A methionine on a short helical stretch sits at the heart of this site, offering a flexible, hydrophobic side chain among polar neighbours. The target is an integron-associated effector binding protein domain-containing protein from Fulvivirgaceae, and the binder is a nanobody. All structures and outcomes here come from computation, and none has been tested by experiment.

Target sequence: MEKITVQTPIQLVAKQVKTFPAGIGETFDHLANVLPHSMSRAYYGISWMEGEDIIYYAAAQQQHSEEIDQFALEPWTIESGDYLSITVLNWRSKTDSIKDVFHDLMQDKRIDDTKPCVEWYVSDYKMLCMIKLRDQ

Starting nanobody: QVQLQESGGGLVQAGGSLRLSCAASGYTFSKLDMGWYRQAPGKEREFVAAIDTRGSTNYADSVKGRFTISRDNAKNTVYLQMNSLKPEDTAVYYCAAQIPSRGLEMYWGQGTQVTVSS

The predicted pose of the binder on its target:
Amino acid sequence: MEKITVQTPIQLVAKQVKTFPAGIGETFDHLANVLPHSMSRAYYGISWMEGEDIIYYAAAQQQHSEEIDQFALEPWTIESGDYLSITVLNWRSKTDSIKDVFHDLMQDKRIDDTKPCVEWYVSDYKMLCMIKLRDQ
Amino acid sequence: QVQLQESGGGLVQAGGSLRLSCAASGYTFSKLDMGWYRQAPGKEREFVAAIDTRGSTNYADSVKGRFTISRDNAKNTVYLQMNSLKPEDTAVYYCAAQIPSRGLEMYWGQGTQVTVSS
Repeated sequence: MEKITVQTPIQLVAKQVKTFPAGIGETFDHLANVLPHSMSRAYYGISWMEGEDIIYYAAAQQQHSEEIDQFALEPWTIESGDYLSITVLNWRSKTDSIKDVFHDLMQDKRIDDTKPCVEWYVSDYKMLCMIKLRDQ
Repeated sequence: QVQLQESGGGLVQAGGSLRLSCAASGYTFSKLDMGWYRQAPGKEREFVAAIDTRGSTNYADSVKGRFTISRDNAKNTVYLQMNSLKPEDTAVYYCAAQIPSRGLEMYWGQGTQVTVSS
């Protein structure tokens, strides 16, 4: 586990994966297909529990303010601050294990359990599973 | 099955120019988004430039005004013209391709070394 700091809030454009856990890949494909300059964007997964249901959003870094309306997407902001993270290498072959990685993160008492699970797709090989730490 | 082969790397003095080429095969080239990434020793691979299927370009701030990406669909080739090179541009440069309908999946070449001496 490693602490990382998000220096400034990250503005995202997002789309809910209403068929979760099915449809995650297709939703990221949709974002990459409709958004201009896909190769220069960072991509994220945002999720949390509502009762027994998992709510999941696929998201990309916003580059222009009009993208929400132009592409019928939803805004989301990753808060600045400290996050507890676990790096997942070769993540494309390990997607079934990501839930277990978040289970391990959630056992640490330093996390803010009111904050969502954040997946940061750093590259097609490396990703980070992250949860915001409590202030103090 | 997209296959990418870079060429044109080498040693160049600061202020000099270099042109990289990347030949693509195994998919309809006009339907690929193409790009260049680079990786310096001890650093993460970073975005340099991209050109989409419509010819629209995007650049990292560190290379804007010095580097130009272009494509020749008849030759299945993407180019990176690198001008006003600096020692900080020293890296392995990777050609990359993306099929727009596949989102995050990337295809990579083996890389070509660019070394800029002062």

Residues are numbered sequentially along each chain, without an antibody numbering scheme. In the starting model, the binder's Asp33, Ala50, Gln98 and Met106 surround the target's Met39, while binder Tyr37 hydrogen-bonds to its backbone. The nanobody's CDR3 loop extends to the target's Asp29, Arg92 and a group of aromatic residues. Each step mutates the best design so far and is compared with it.

Q: How would L104Y change the interaction with the target?

A: It is predicted to weaken it. Leu104, in CDR3, nestles among the target's Phe28, Tyr43, Trp91 and Tyr121. With tyrosine there, the binder cannot be placed reliably, perhaps because a rigid, hydroxyl-bearing ring fits this hydrophobic patch less well. Leucine stays.

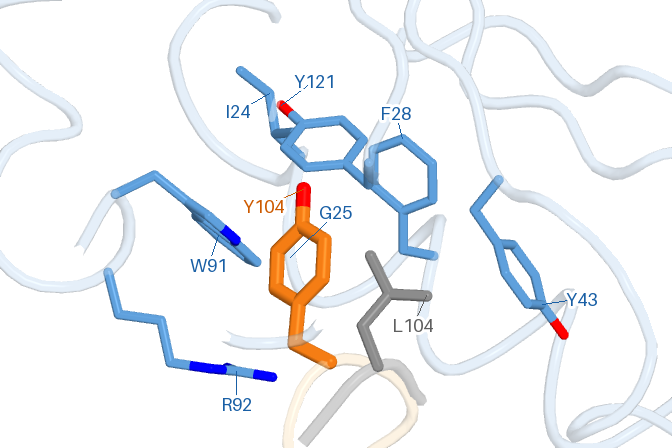
L104Y near target Phe28, Tyr43, Trp91 and Tyr121, with the old side chain gray, the new one orange and target residues blue. The close-ups each come from a single predicted structure, whose polar contacts are dashed; the text counts only contacts that most of the models share.

Q: Predict the outcome of P100Y+L104V on complex formation.

A: Complex formation is predicted to be disfavoured. In CDR3, Pro100 only grazes the target's Asp29, Ala32 and Asn33. Replacing it may loosen the loop, while valine may be too short for the aromatic patch. The modelled pose is uncertain, and neither mutation is kept.

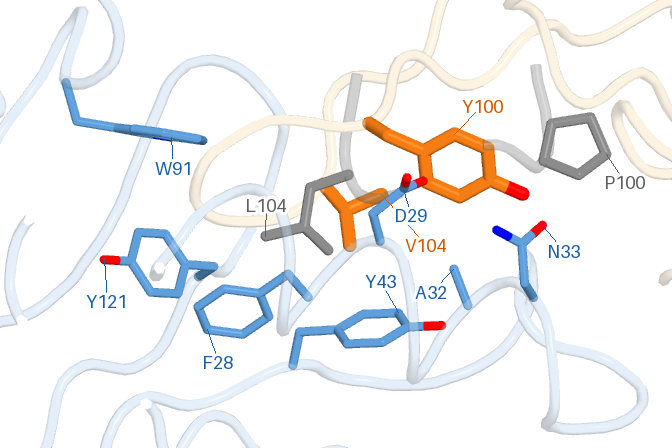
P100Y and L104V with target Phe28, Asp29, Ala32, Asn33 and Tyr43.

Q: Does G35D+R102M leave the binder's affinity intact?

A: No, predicted affinity drops. Gly35 in CDR1 lies just at the edge of the target's Met39, and Arg102 in CDR3 brushes its Asp29. The pair puts a charge near a hydrophobic side chain and removes a positive charge near an acid. Either could hurt, but no dependable pose emerges to tell which. Both are discarded.

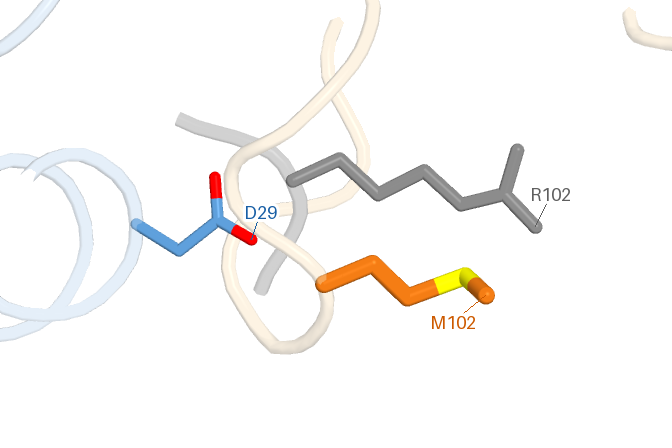
R102M beside target Asp29, overlaid on the earlier design's pose.

Q: How would G103A change the interaction with the target?

A: It is predicted to strengthen it. Gly103 in CDR3 offers only a backbone hydrogen bond to the target's Asp29. Alanine keeps that bond and also rests against Phe28 and Asp29, while the binder's Leu104 gains a backbone hydrogen bond to target Arg92. The methyl group probably fills a little space and steadies the loop. G103A is carried forward.

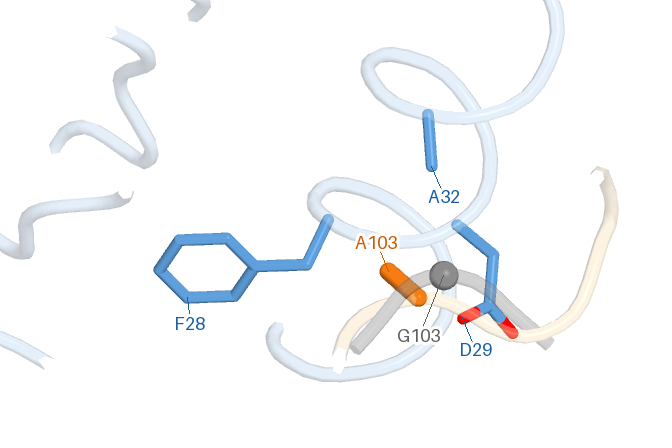
G103A with target Phe28, Asp29 and Ala32.

Q: Predict the outcome of D33F+T57H+Q98R+S101D on complex formation.

A: Complex formation is predicted to be favoured. In CDR1, Phe33 meets the target's Met39 as aspartate did, but is a more natural partner for methionine. In CDR3, Arg98 keeps glutamine's hydrogen bond to target Ser38 and trades Met39 for Ala32, lying against it and bonding to its backbone. His57 and Asp101 remain peripheral, near the target's His37 and Asp29 respectively.

The binder's Pro100 gains a backbone hydrogen bond to target Asn33, although the Ala103 contact with Phe28 and the Leu104 bond to Arg92 are lost. No single mutation can take the credit, and all four join the best design so far.

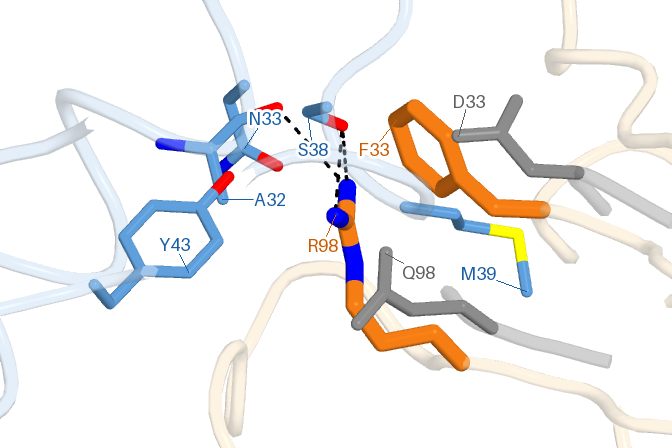
D33F and Q98R with target Ala32, Asn33, Ser38 and Met39.

Q: Does F33Y+L104G leave the binder's affinity intact?

A: No, predicted affinity drops sharply, and the model finds no convincing arrangement. Glycine removes the whole side chain that sat in the target's aromatic patch, and tyrosine adds a hydroxyl near its Met39. Losing leucine seems the likelier cause, though the two are not separated. Neither is retained.

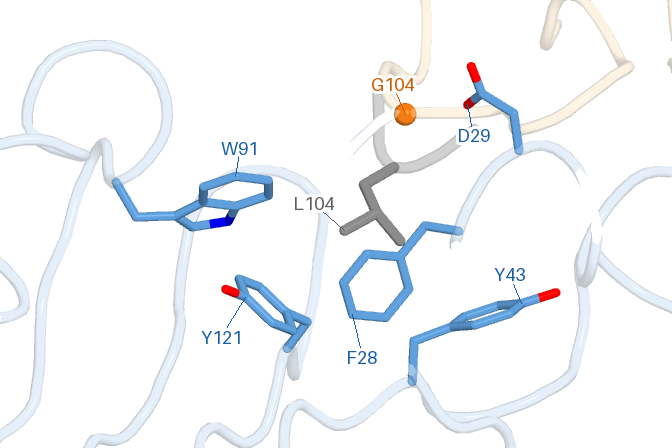
L104G by target Phe28, Tyr43, Trp91 and Tyr121, overlaid on the earlier design's pose.

Q: How would H57T+N58S+L104F+E105Y change the interaction with the target?

A: It is predicted to weaken it greatly. His57 contributes little contact, but its CDR2 neighbour Asn58 hydrogen-bonds to the target's Ser40. In CDR3, Leu104 occupies the aromatic patch and Glu105 forms a salt bridge with target Arg92. Several interactions are put at risk together, and without a trustworthy pose the blame cannot be divided. The set is dropped.

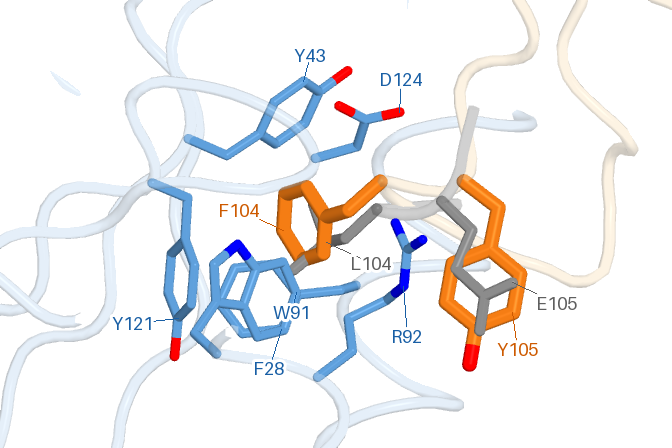
L104F and E105Y with target Phe28, Tyr43, Trp91 and Arg92.

Q: Predict the outcome of R98F on complex formation.

A: Complex formation is predicted to be disfavoured. Phenylalanine touches the target's Ala32, Ser38 and Met39, but cannot make arginine's hydrogen bonds to Ser38 and the Ala32 backbone. The loop's other contacts shift too: binder Pro100 swaps its bond to target Asn33 for packing, Asp101 bonds to Asn33 instead, and Leu104 leaves target Trp91. Position 98 appears to need a hydrogen-bond donor, and arginine stays.

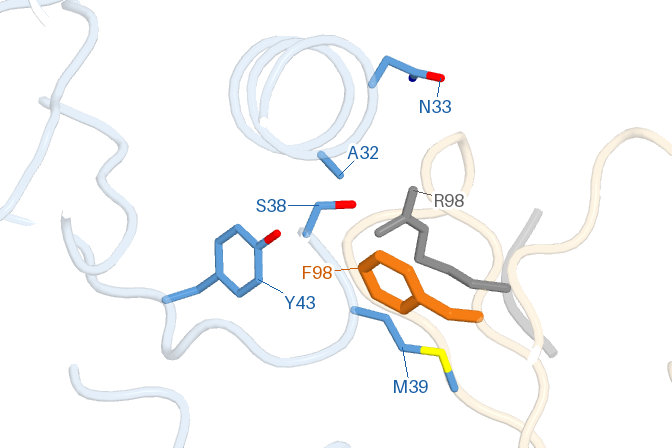
R98F with target Ala32, Asn33, Ser38 and Met39.

Q: Does N58S leave the binder's affinity intact?

A: No, predicted affinity drops. Serine still leans on the target's His37, but asparagine's hydrogen bond to Ser40 disappears. Serine is polar too, so its shorter reach is the likely problem. Asn58 is retained.

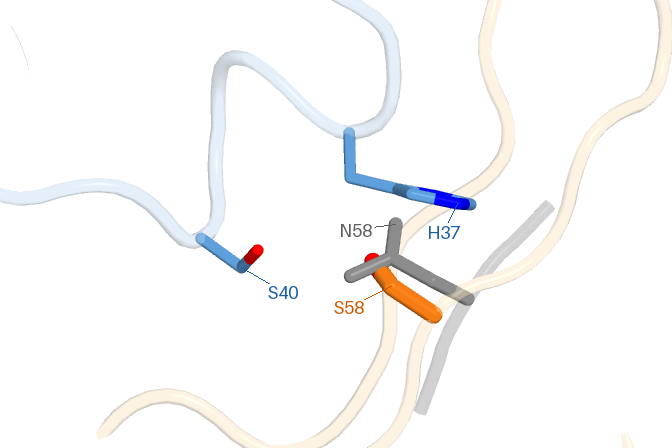
N58S with target His37 and Ser40.

Q: How would F33Y+A103S change the interaction with the target?

A: It is predicted to weaken it greatly, leaving the binder's position in doubt. Each mutation adds a hydroxyl to a nonpolar side chain, one against the target's Met39 and the other against its Asp29. Burying a hydroxyl without a partner is costly, which might apply at either position. Phe33 and Ala103 stay.

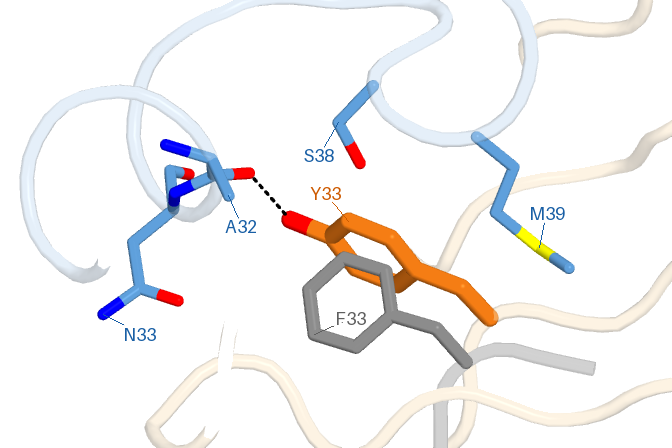
F33Y with target Ala32, Asn33, Ser38 and Met39.

Q: Predict the outcome of L104K+E105D on complex formation.

A: Complex formation is predicted to be strongly disfavoured, with no reliable pose. Lysine would bring a charge into the target's aromatic patch. Aspartate keeps glutamate's charge but is a carbon shorter, so it may lie less well along target Arg92. Both are set aside.

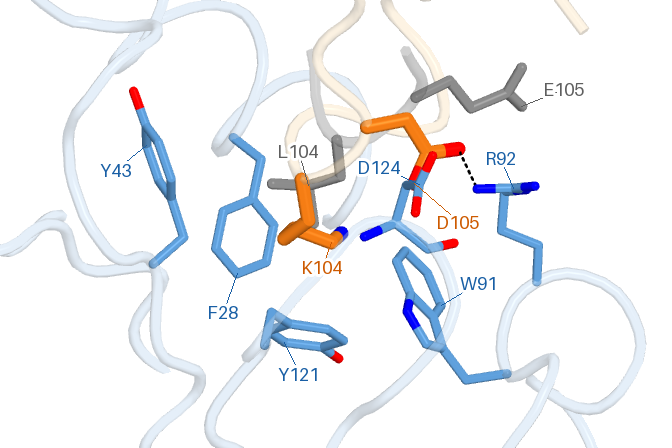
L104K and E105D with target Phe28, Tyr43, Trp91 and Arg92.

Q: Does E105S leave the binder's affinity intact?

A: No, predicted affinity drops sharply, and the complex is no longer modelled with confidence. Glu105 both lies along the target's Arg92 and pairs with its charge. Serine is short and neutral, so this step cannot distinguish lost packing from lost charge. The mutation is not kept.

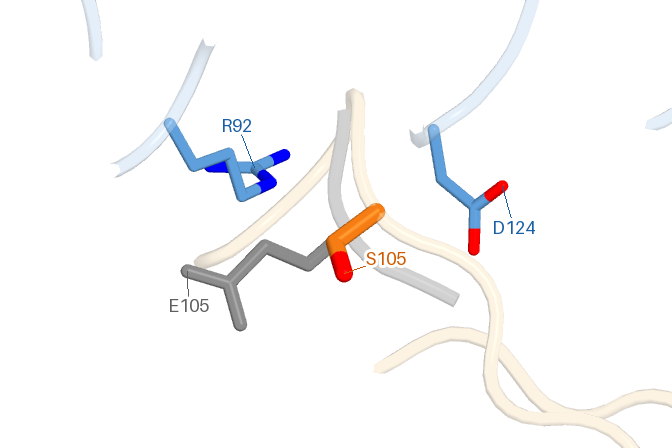
E105S with target Arg92 and Asp124.

Q: How would A50Y+S56N change the interaction with the target?

A: It is predicted to weaken it greatly. In CDR2, Ala50 sits against the target's Met39, while Ser56 only skims its His37. Tyrosine may crowd the methionine, but the pose is uncertain and a role for asparagine cannot be excluded. Neither goes forward.

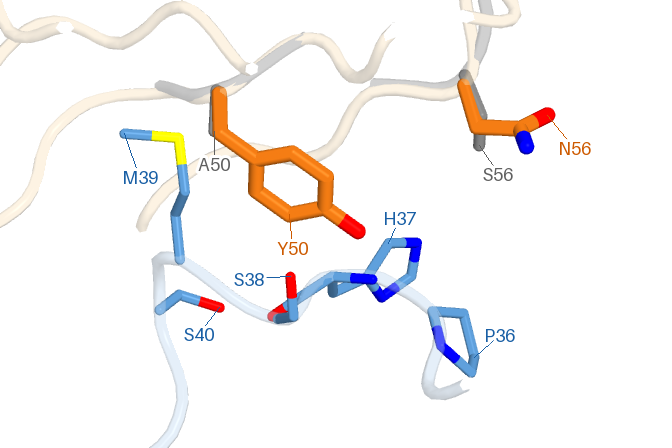
A50Y and S56N with target His37, Met39 and Ser40, overlaid on the earlier design's pose.

Q: Predict the outcome of I99P+E105R on complex formation.

A: Complex formation is predicted to be strongly favoured. Position 99 in CDR3 makes no lasting target contact as either residue. Arg105 still lies along the target's Arg92, but the salt bridge gives way to two nearby positive charges. Elsewhere, binder Phe33 reaches target Asn33, the Arg102 backbone bonds to Asp29, and Ala103 shifts its packing from Asp29 to Gly25. Leu104 loses touch with target Trp91 and Tyr121.

These contacts do not readily explain so large a gain. Proline may stiffen the loop in a useful shape, and length may matter more than charge at 105, but neither mutation is tested alone. Both are carried forward.

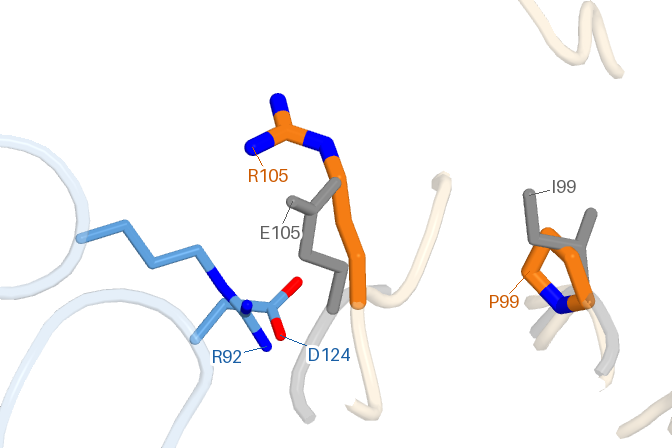
I99P and E105R with target Arg92 and Asp124.

Q: Does A50L+P100S leave the binder's affinity intact?

A: No, predicted affinity drops sharply, and no credible pose is found. Leucine adds bulk beside the target's Met39. Serine could in principle keep Pro100's backbone bond to target Asn33, but lacks the ring that restrains the loop. Either crowding or flexibility could be responsible, and both mutations are rejected.

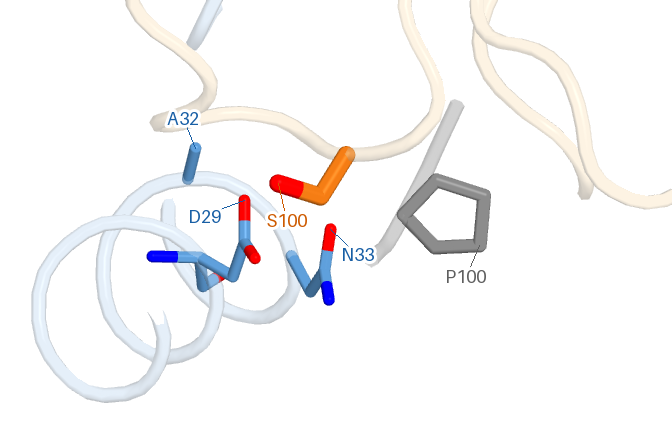
P100S with target Asp29, Ala32 and Asn33, overlaid on the earlier design's pose.

Q: How would D101Y change the interaction with the target?

A: It is predicted to weaken it. Both aspartate and tyrosine make only glancing contact with the target's Asp29, so local contacts explain little. Further along CDR3, Met106 loses a backbone hydrogen bond to target Asp124, which suggests an indirect effect on the loop. Asp101 stays.

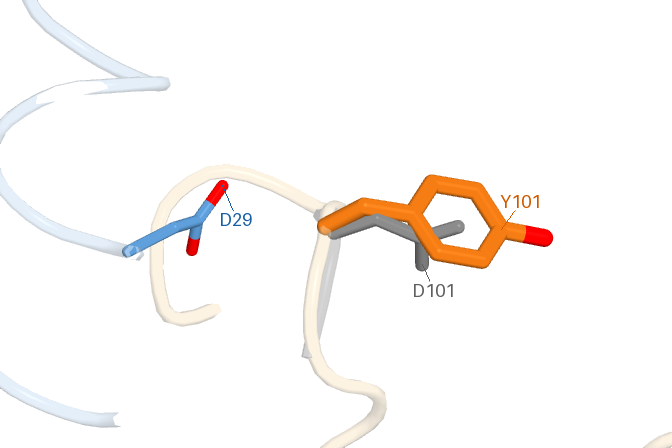
D101Y beside target Asp29.

The best design overall carries D33F+T57H+Q98R+I99P+S101D+G103A+E105R. Its interface is modelled confidently, and it is predicted to bind far better than the starting nanobody.

Final nanobody: QVQLQESGGGLVQAGGSLRLSCAASGYTFSKLFMGWYRQAPGKEREFVAAIDTRGSHNYADSVKGRFTISRDNAKNTVYLQMNSLKPEDTAVYYCAARPPDRALRMYWGQGTQVTVSS

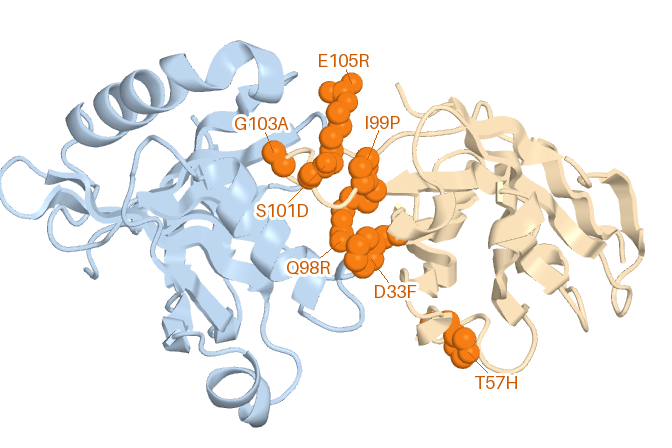
The whole final complex, with the target pale blue, the binder pale orange and side chains that differ from the start as orange spheres.

For this target, the predictions favour a binder that encloses Met39 with nonpolar side chains, here Phe33, a small Ala50 and Met106, while Tyr37 bonds to its backbone. Beside it, they favour polar groups with enough reach: binder Arg98 for the target's Ala32 backbone, Asn33 and Ser38, and binder Asn58 for target Ser40.

In CDR3, they favour Leu104 against the target's Phe28 and Tyr43, alanine at 103, and a long, flexible side chain at 105 along target Arg92, where a salt bridge is not required. The loop's backbone bonds to the target's Asp29, Asn33, Arg92 and Asp124, in a shape that prolines at 99 and 100 may support.

The clearest things to avoid, each predicted to hurt on its own, are phenylalanine at 98, tyrosine at 101 or 104, and serine at 58 or 105. Bulk at 50, hydroxyls at 33 or 103, loss of Pro100 and other replacements for Leu104 also look unfavourable, though only on the evidence of combined mutations.